Q: What surface of the target does this nanobody cover?

A: It covers a mostly helical face of a Rop-like family nitrogen fixation protein from Mesorhizobium, running from a hydrophobic patch past basic side chains to an acidic cluster. All structures and binding outcomes here are computed, and experiments might show something different.

Q: The target sequence is: MSNLDEMGKKVRKLQLRAAIAKTNLRDLAEDLPVNWTEIEEVAEKTHAVYAELDGAKRELAAMKNSR

The starting nanobody is: EVQLVESGGGLVQAGGSLRLSCAASGFTVRLYAMGWYRQAPGKQRVVVASIFDGGIKYYPDSVKGRFTISRDNAKNTVYLQMNSLKPEDTAVYYCAKISLRGDRKTHWGQGTQVTVSS

A model of the two together, with the target as the first chain:
Amino acid sequence: MSNLDEMGKKVRKLQLRAAIAKTNLRDLAEDLPVNWTEIEEVAEKTHAVYAELDGAKRELAAMKNSR
Amino acid sequence: EVQLVESGGGLVQAGGSLRLSCAASGFTVRLYAMGWYRQAPGKQRVVVASIFDGGIKYYPDSVKGRFTISRDNAKNTVYLQMNSLKPEDTAVYYCAKISLRGDRKTHWGQGTQVTVSS
């Protein structure tokens, strides 16, 4: 029970981090060509946080199904 | 052109409530990070609520549980519901179209004064 609750909190925290990363990516795109040299780094960071979120969501779903 | 017009500020007793409104034009609020900030005299402007694409919200601990950000996408309007107000909440409140690329790129309204008397 506490592990399920902690995984739920992890997912919500990752959702916020992902929303922030998405916003940063959008803002970079709107300002181009300013800061064009940041494209690869911002894209990699955005991809990484969404990969973390997806993994956490899959883990949470698996925990709920195994109960 | 991006424009943000705040309303709903005023004088209220401690423990009271206010609802601020931010009418936006020149962009679609649903698509952007929007926020409410406040600035007390002599202090820096600080965030008190943010709402991101998909409806994900953020609040600092000082207002969590008392303040609620929301938006009405049909009216292109963002709200801040402030409950259990304290004298420490006294400030000018600003609506913002947030840019994470720096404060220079963030669009601000002119602000609305909130004064909480003890």

Numbering each chain sequentially, without an antibody scheme, which residues meet?

A: In CDR1, Leu31 and Tyr32 meet target Arg26, and Tyr32 also reaches Glu30. In CDR2, Phe52, Ile56 and Tyr58 gather around target Leu16, while Asp53 pairs with target Lys22 and Arg26. In CDR3, Leu100, Arg101 and Lys105 contact the target between Ile20 and Glu38.

Q: What happens to the binder with isoleucine in place of Leu31, tryptophan in place of Tyr32, alanine in place of Tyr58 and aspartate in place of Ser99?

A: Predicted binding is weaker, with no reliable pose. Tyr32's hydroxyl and Tyr58's ring, which rests on target Leu16, are gone, and Asp99 may repel target Asp27. Any of these could contribute.

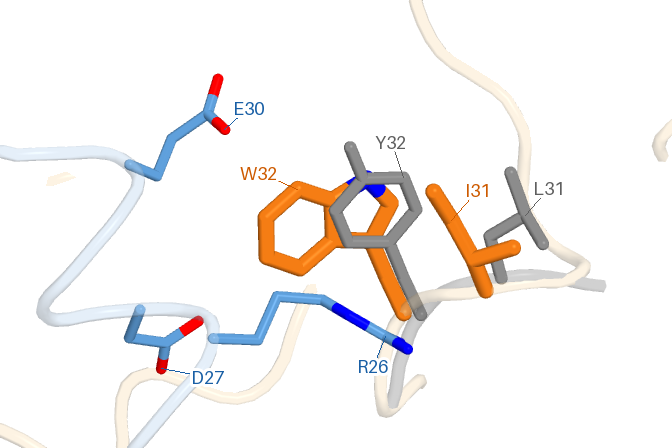
Tryptophan in place of Tyr32 and isoleucine in place of Leu31 near target Arg26, Asp27 and Glu30, with old side chains gray, new ones orange and target residues blue. These views use one predicted model apiece and draw its polar contacts as dashes; only those that persist from model to model count as bonds in the text.

Q: And phenylalanine in place of Tyr32, arginine in place of both Asp53 and Tyr58, and leucine in place of Lys97?

A: This design is predicted to bind more weakly than the start. Its placement is uncertain, but reversing Asp53's charge plausibly turns salt bridges with target Lys22 and Arg26 into repulsion.

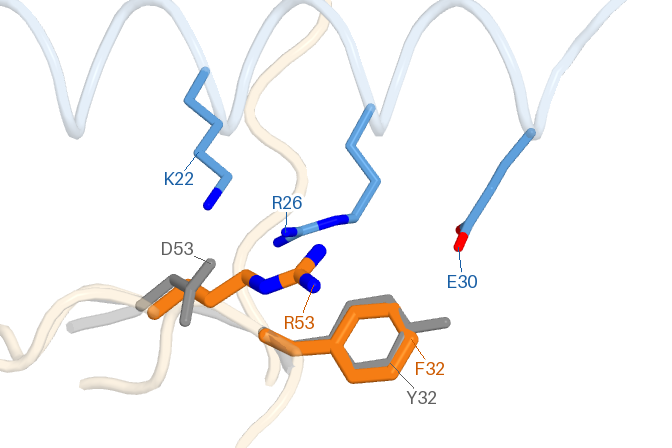
Arginine in place of Asp53 and phenylalanine in place of Tyr32, overlaid on the earlier pose by target Lys22, Arg26 and Glu30.

Q: What about tyrosine in place of Phe52 and phenylalanine in place of Arg101?

A: Predicted binding weakens, and the pose is unresolved. One mutation brings a hydroxyl to the target's hydrophobic Leu16, Ala19 and Ile20; the other removes the charge that pairs with target Glu38. Either may be costly.

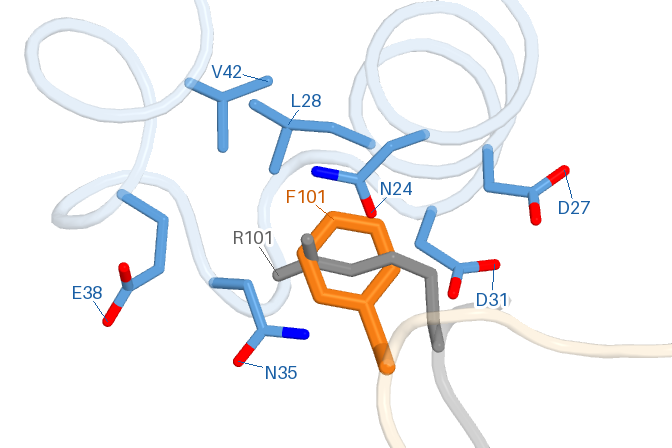
Phenylalanine in place of Arg101, near target Asn24, Asp27, Leu28 and Glu38.

Q: Asparagine in place of Gly102?

A: Predicted binding is about the same. Neither residue steadily touches the target, though binder Arg101 gains packing against target Asn24. The start remains the best design so far.

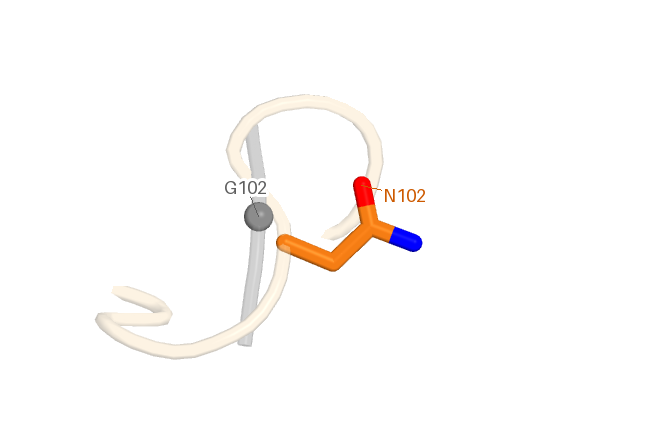
Asparagine in place of Gly102, with no target residue close enough to draw.

Q: Asparagine in place of Leu100, with histidine in place of Arg101?

A: The pair is predicted to bind more weakly, without a dependable pose. Leu100 lies against target Ile20, Thr23 and Asn24, where a polar replacement may fit poorly, and histidine lacks arginine's reach and steady charge.

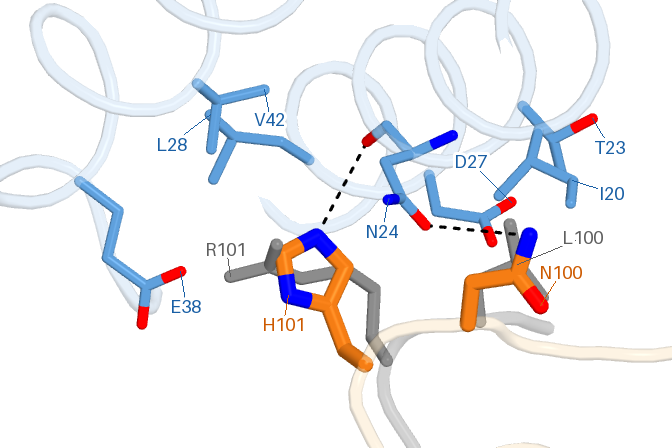
Histidine in place of Arg101 and asparagine in place of Leu100, near target Ile20, Asn24 and Glu38.

Q: What does tryptophan in place of Ile56 do?

A: It weakens predicted binding. Isoleucine fits against target Gln15, Leu16 and Ala19, and the large indole may crowd that spot, though its own position is uncertain.

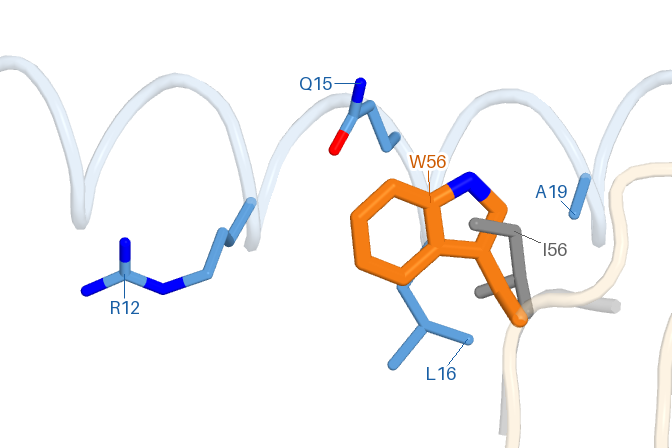
Tryptophan in place of Ile56, near target Gln15, Leu16 and Ala19.

Q: How about aspartate in place of both Leu31 and Lys97, arginine in place of Tyr32 and histidine in place of Phe52?

A: Predicted binding is weaker, and no clear arrangement emerges. Histidine may be too polar for the hydrophobic patch, and Asp97 could repel target Glu30, but the effects cannot be separated.

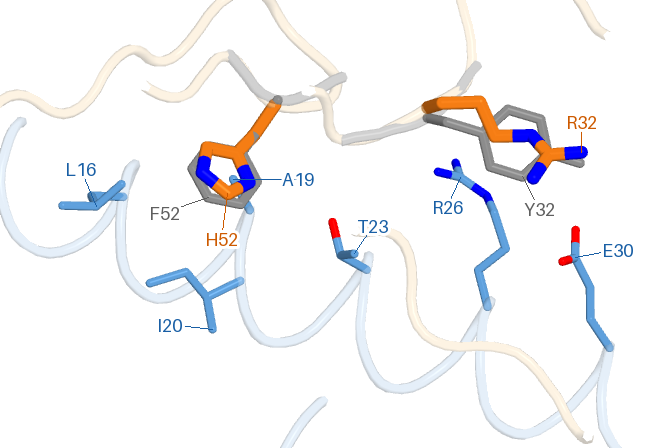
Histidine in place of Phe52 and arginine in place of Tyr32, overlaid on the earlier pose by target Leu16, Ile20, Arg26 and Glu30.

Q: And arginine in place of Tyr32, isoleucine in place of Asp53, and serine in place of both Phe52 and Arg101?

A: This design is predicted to bind more weakly and cannot be placed reliably. It gives up Phe52's ring and the salt-bridging charges of Asp53 and Arg101, probably loosening several regions together.

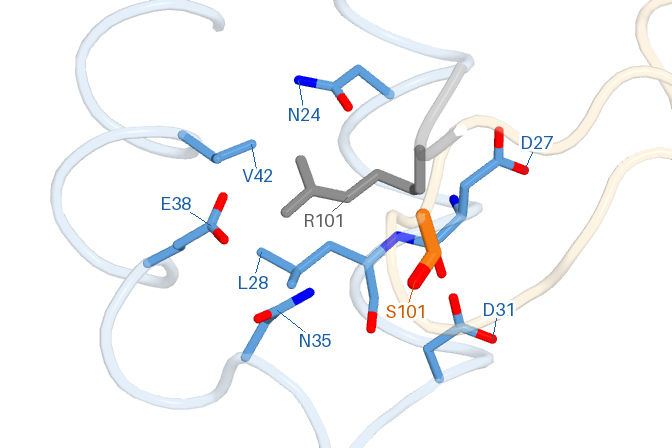
Serine in place of Arg101, overlaid on the earlier pose by target Asn24, Asp27 and Glu38.

Q: Arginine in place of Ser99?

A: Predicted binding is much stronger. Serine only grazes target Asp27, whereas arginine packs against it, hydrogen-bonds to its backbone and forms salt bridges with target Asp27, Glu30 and Asp31. Its long reach and broad, positive tip appear well suited to this acidic cluster. This becomes the best design so far, and Arg99 carries forward.

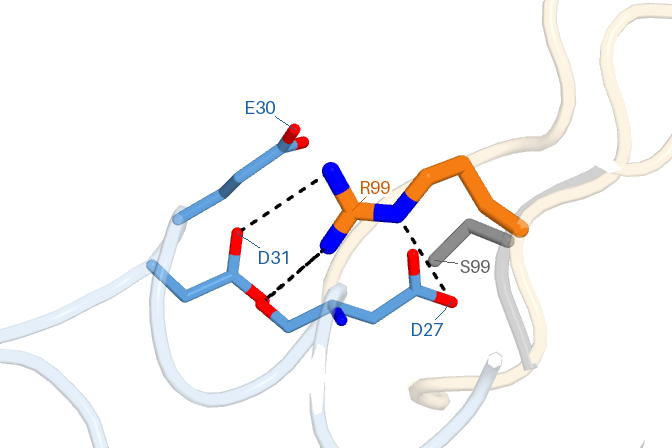
Arginine in place of Ser99, near target Asp27, Glu30 and Asp31.

Q: From there, what about phenylalanine in place of Arg99, leucine in place of Arg101, glycine in place of Asp103 and lysine in place of Arg104?

A: Predicted binding is far weaker, with no trustworthy pose. Losing both arginines that bridge to the target's acids is a likely cause, though Asp103's hydrogen bond to target Asn35 may also matter.

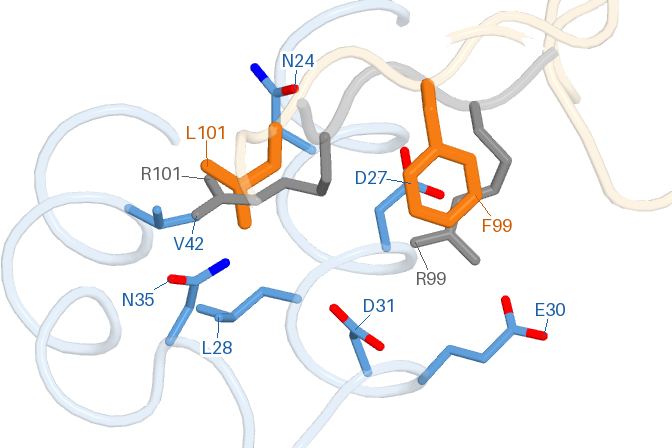
Leucine in place of Arg101 and phenylalanine in place of Arg99, near target Asp27, Glu30 and Asp31.

Q: Arginine in place of Tyr32, with lysine in place of Arg101?

A: This is predicted to bind more weakly. Arg32 trades tyrosine's hydrogen bond to target Glu30 for a salt bridge, but lies against the like-charged target Arg26. Lys101 only brushes target Asn24 and Glu38, losing arginine's hydrogen bond and salt bridge, so charge alone seems insufficient to keep those contacts.

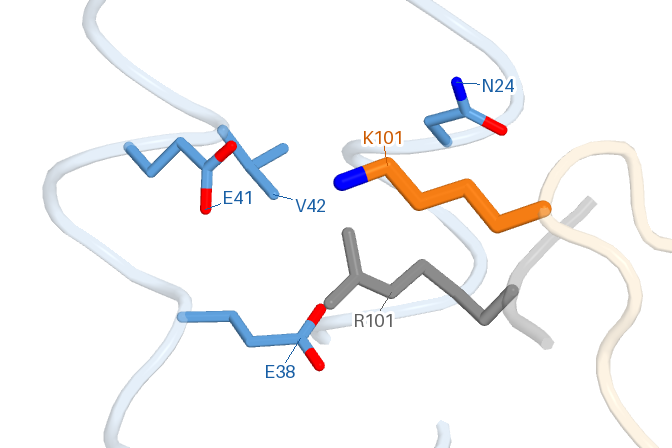
Lysine in place of Arg101, with the old binder overlaid on the new pose, near target Asn24, Glu38, Glu41 and Val42.

Q: Valine in place of Ile56?

A: Predicted binding is essentially unchanged. The smaller branched side chain still touches target Gln15, Leu16 and Ala19. The best design so far keeps isoleucine.

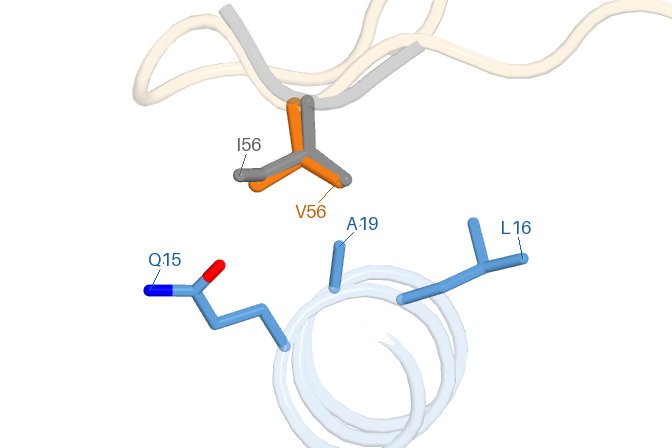
Valine in place of Ile56, near target Gln15, Leu16 and Ala19.

Q: What about tryptophan in place of Tyr32 and leucine in place of Ile56?

A: The design is predicted to bind much more weakly, and its pose is uncertain. Both mutations look conservative, yet tryptophan may disturb the hydrogen bond to target Glu30, and leucine's different branching may fit the helix poorly.

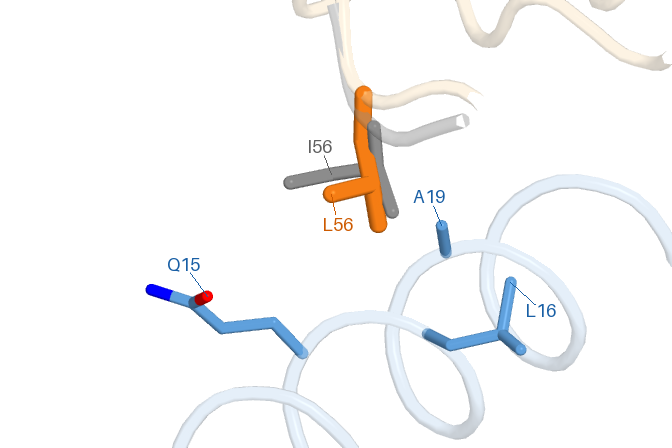
Leucine in place of Ile56, near target Gln15, Leu16 and Ala19.

Q: And asparagine in place of Tyr32, tyrosine in place of Ile56, arginine in place of Ile98 and leucine in place of Arg101?

A: Predicted binding is far weaker, leaving the new contacts unknown. Leucine cannot replace Arg101's salt bridge to target Glu38, and Tyr56 adds bulk. Ile98 has no stable target contact, so any effect there may be indirect.

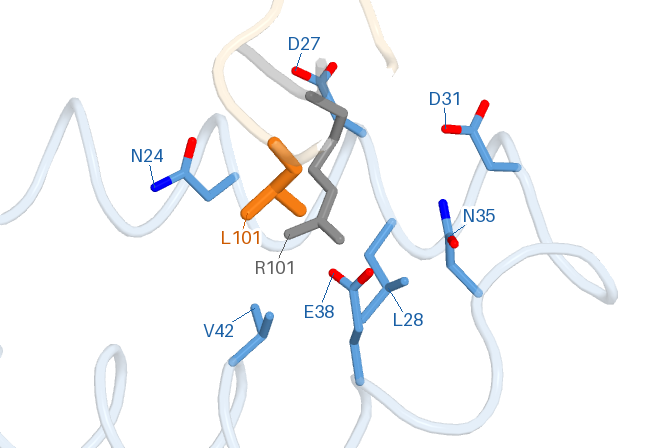
Leucine in place of Arg101, near target Asn24, Asp27, Leu28 and Glu38.

Q: Phenylalanine in place of Tyr32, with lysine in place of Arg99?

A: Much weaker binding is predicted, with no settled pose. Phenylalanine has no hydroxyl to offer target Glu30, and lysine's compact tip may not span the acidic cluster as arginine does. Either or both could be responsible.

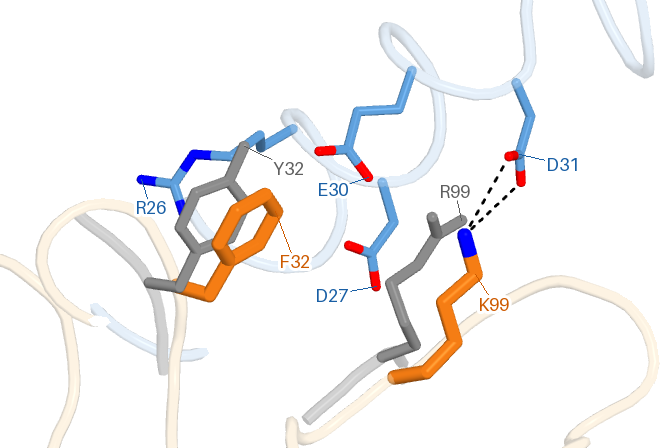
Lysine in place of Arg99 and phenylalanine in place of Tyr32, near target Arg26, Asp27, Glu30 and Asp31.

Q: Isoleucine in place of Phe52?

A: This mutation alone makes predicted binding far weaker and the pose unreliable. Covering target Leu16, Ala19 and Ile20 seems to take phenylalanine's size and flat shape as well as its hydrophobicity.

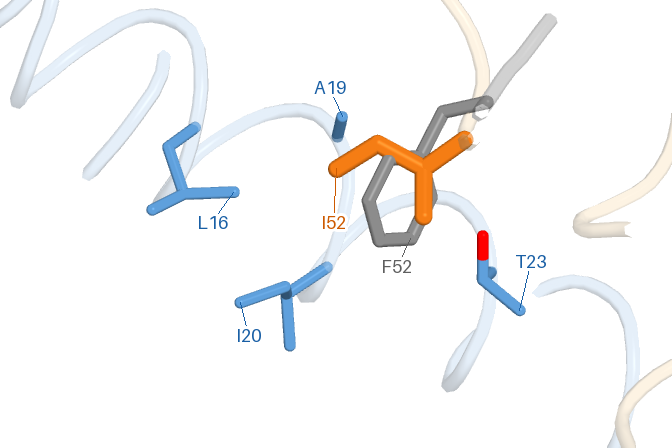
Isoleucine in place of Phe52, near target Leu16, Ala19, Ile20 and Thr23.

Q: How about serine in place of Leu31, leucine in place of Ala33, valine in place of Ile56 and aspartate in place of Tyr58?

A: This design is predicted to bind more tightly. Leu33 rests against target Thr23, which alanine hardly reaches. Ser31 keeps the backbone hydrogen bond to target Arg26, Val56 holds target Leu16 and Ala19 but loses Gln15, and Asp58 still touches Leu16. The added packing may explain the gain, though no design isolates it. All four mutations join the best design so far.

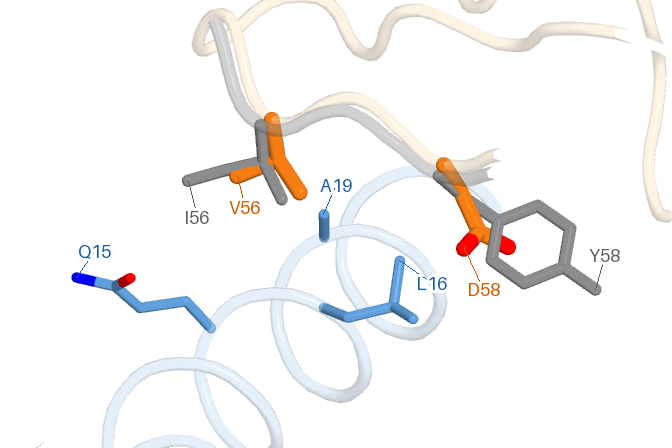
Valine in place of Ile56 and aspartate in place of Tyr58, near target Gln15, Leu16 and Ala19.

Q: Glutamate in place of Ser31?

A: Predicted binding is much weaker, and the binder has no dependable placement. Ser31 bonds to target Arg26 through the backbone, and an acid might seem a natural partner for arginine, so the contacts do not explain this result.

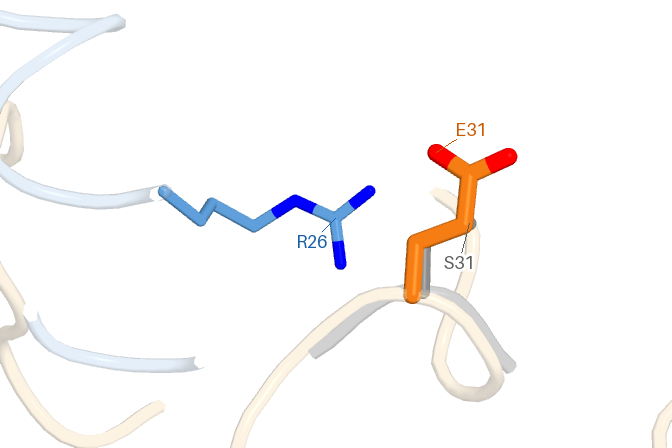
Glutamate in place of Ser31, overlaid on the earlier pose by target Arg26.

Q: Serine in place of Arg30, with asparagine in place of Gly102?

A: Predicted binding is stronger, and both mutations are kept. Neither new residue steadily contacts the target; nor does Arg30, and Gly102 only skims target Asp31. Elsewhere, binder Arg101 gains a backbone hydrogen bond to target Asp27, while Tyr32 loses its packing against target Glu30. The benefit may be indirect, perhaps through loop shape.

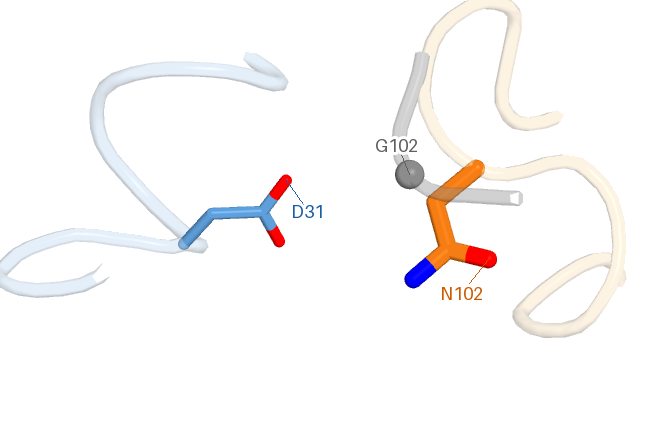
Asparagine in place of Gly102, near target Asp31.

Q: Which design is best overall?

A: That last one, which has a confidently modelled interface and is predicted to bind much more tightly than the start. It carries Ser30, Ser31, Leu33, Val56, Asp58, Arg99 and Asn102.

Its sequence is: EVQLVESGGGLVQAGGSLRLSCAASGFTVSSYLMGWYRQAPGKQRVVVASIFDGGVKDYPDSVKGRFTISRDNAKNTVYLQMNSLKPEDTAVYYCAKIRLRNDRKTHWGQGTQVTVSS

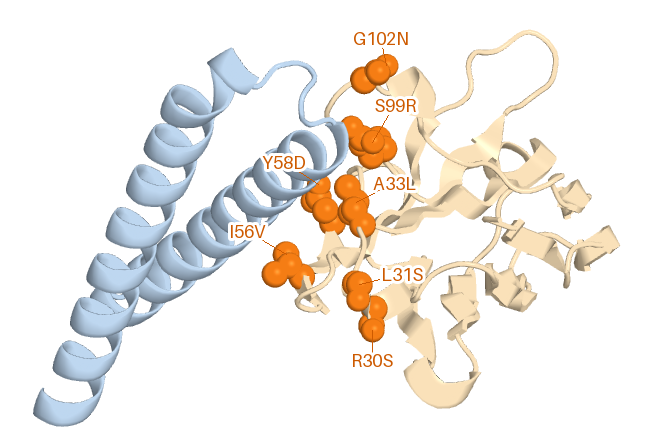
The whole final complex, with the target pale blue, the binder pale orange and side chains that differ from the start as orange spheres.

Q: What does this target want from a binder?

A: The predictions favor arginines facing its acids: Arg99, the clearest single gain, against target Asp27, Glu30 and Asp31, and Arg101 against target Glu38. Binder Lys105 also pairs with target Asp31, while Asp53 complements target Lys22 and Arg26.

For packing, they favor Phe52's ring and a compact isoleucine or valine at binder position 56 on the hydrophobic patch, with Leu33 and Leu100 against target Thr23. Binder Tyr32 offers both a ring and a hydrogen bond; every design replacing it or Arg101 has weaker predicted binding, though always alongside other mutations.

They disfavor tryptophan at binder position 56, isoleucine at 52 and glutamate at 31. Less certainly, they also argue against removing Asp53's charge or treating lysine as a substitute for Arg99 or Arg101.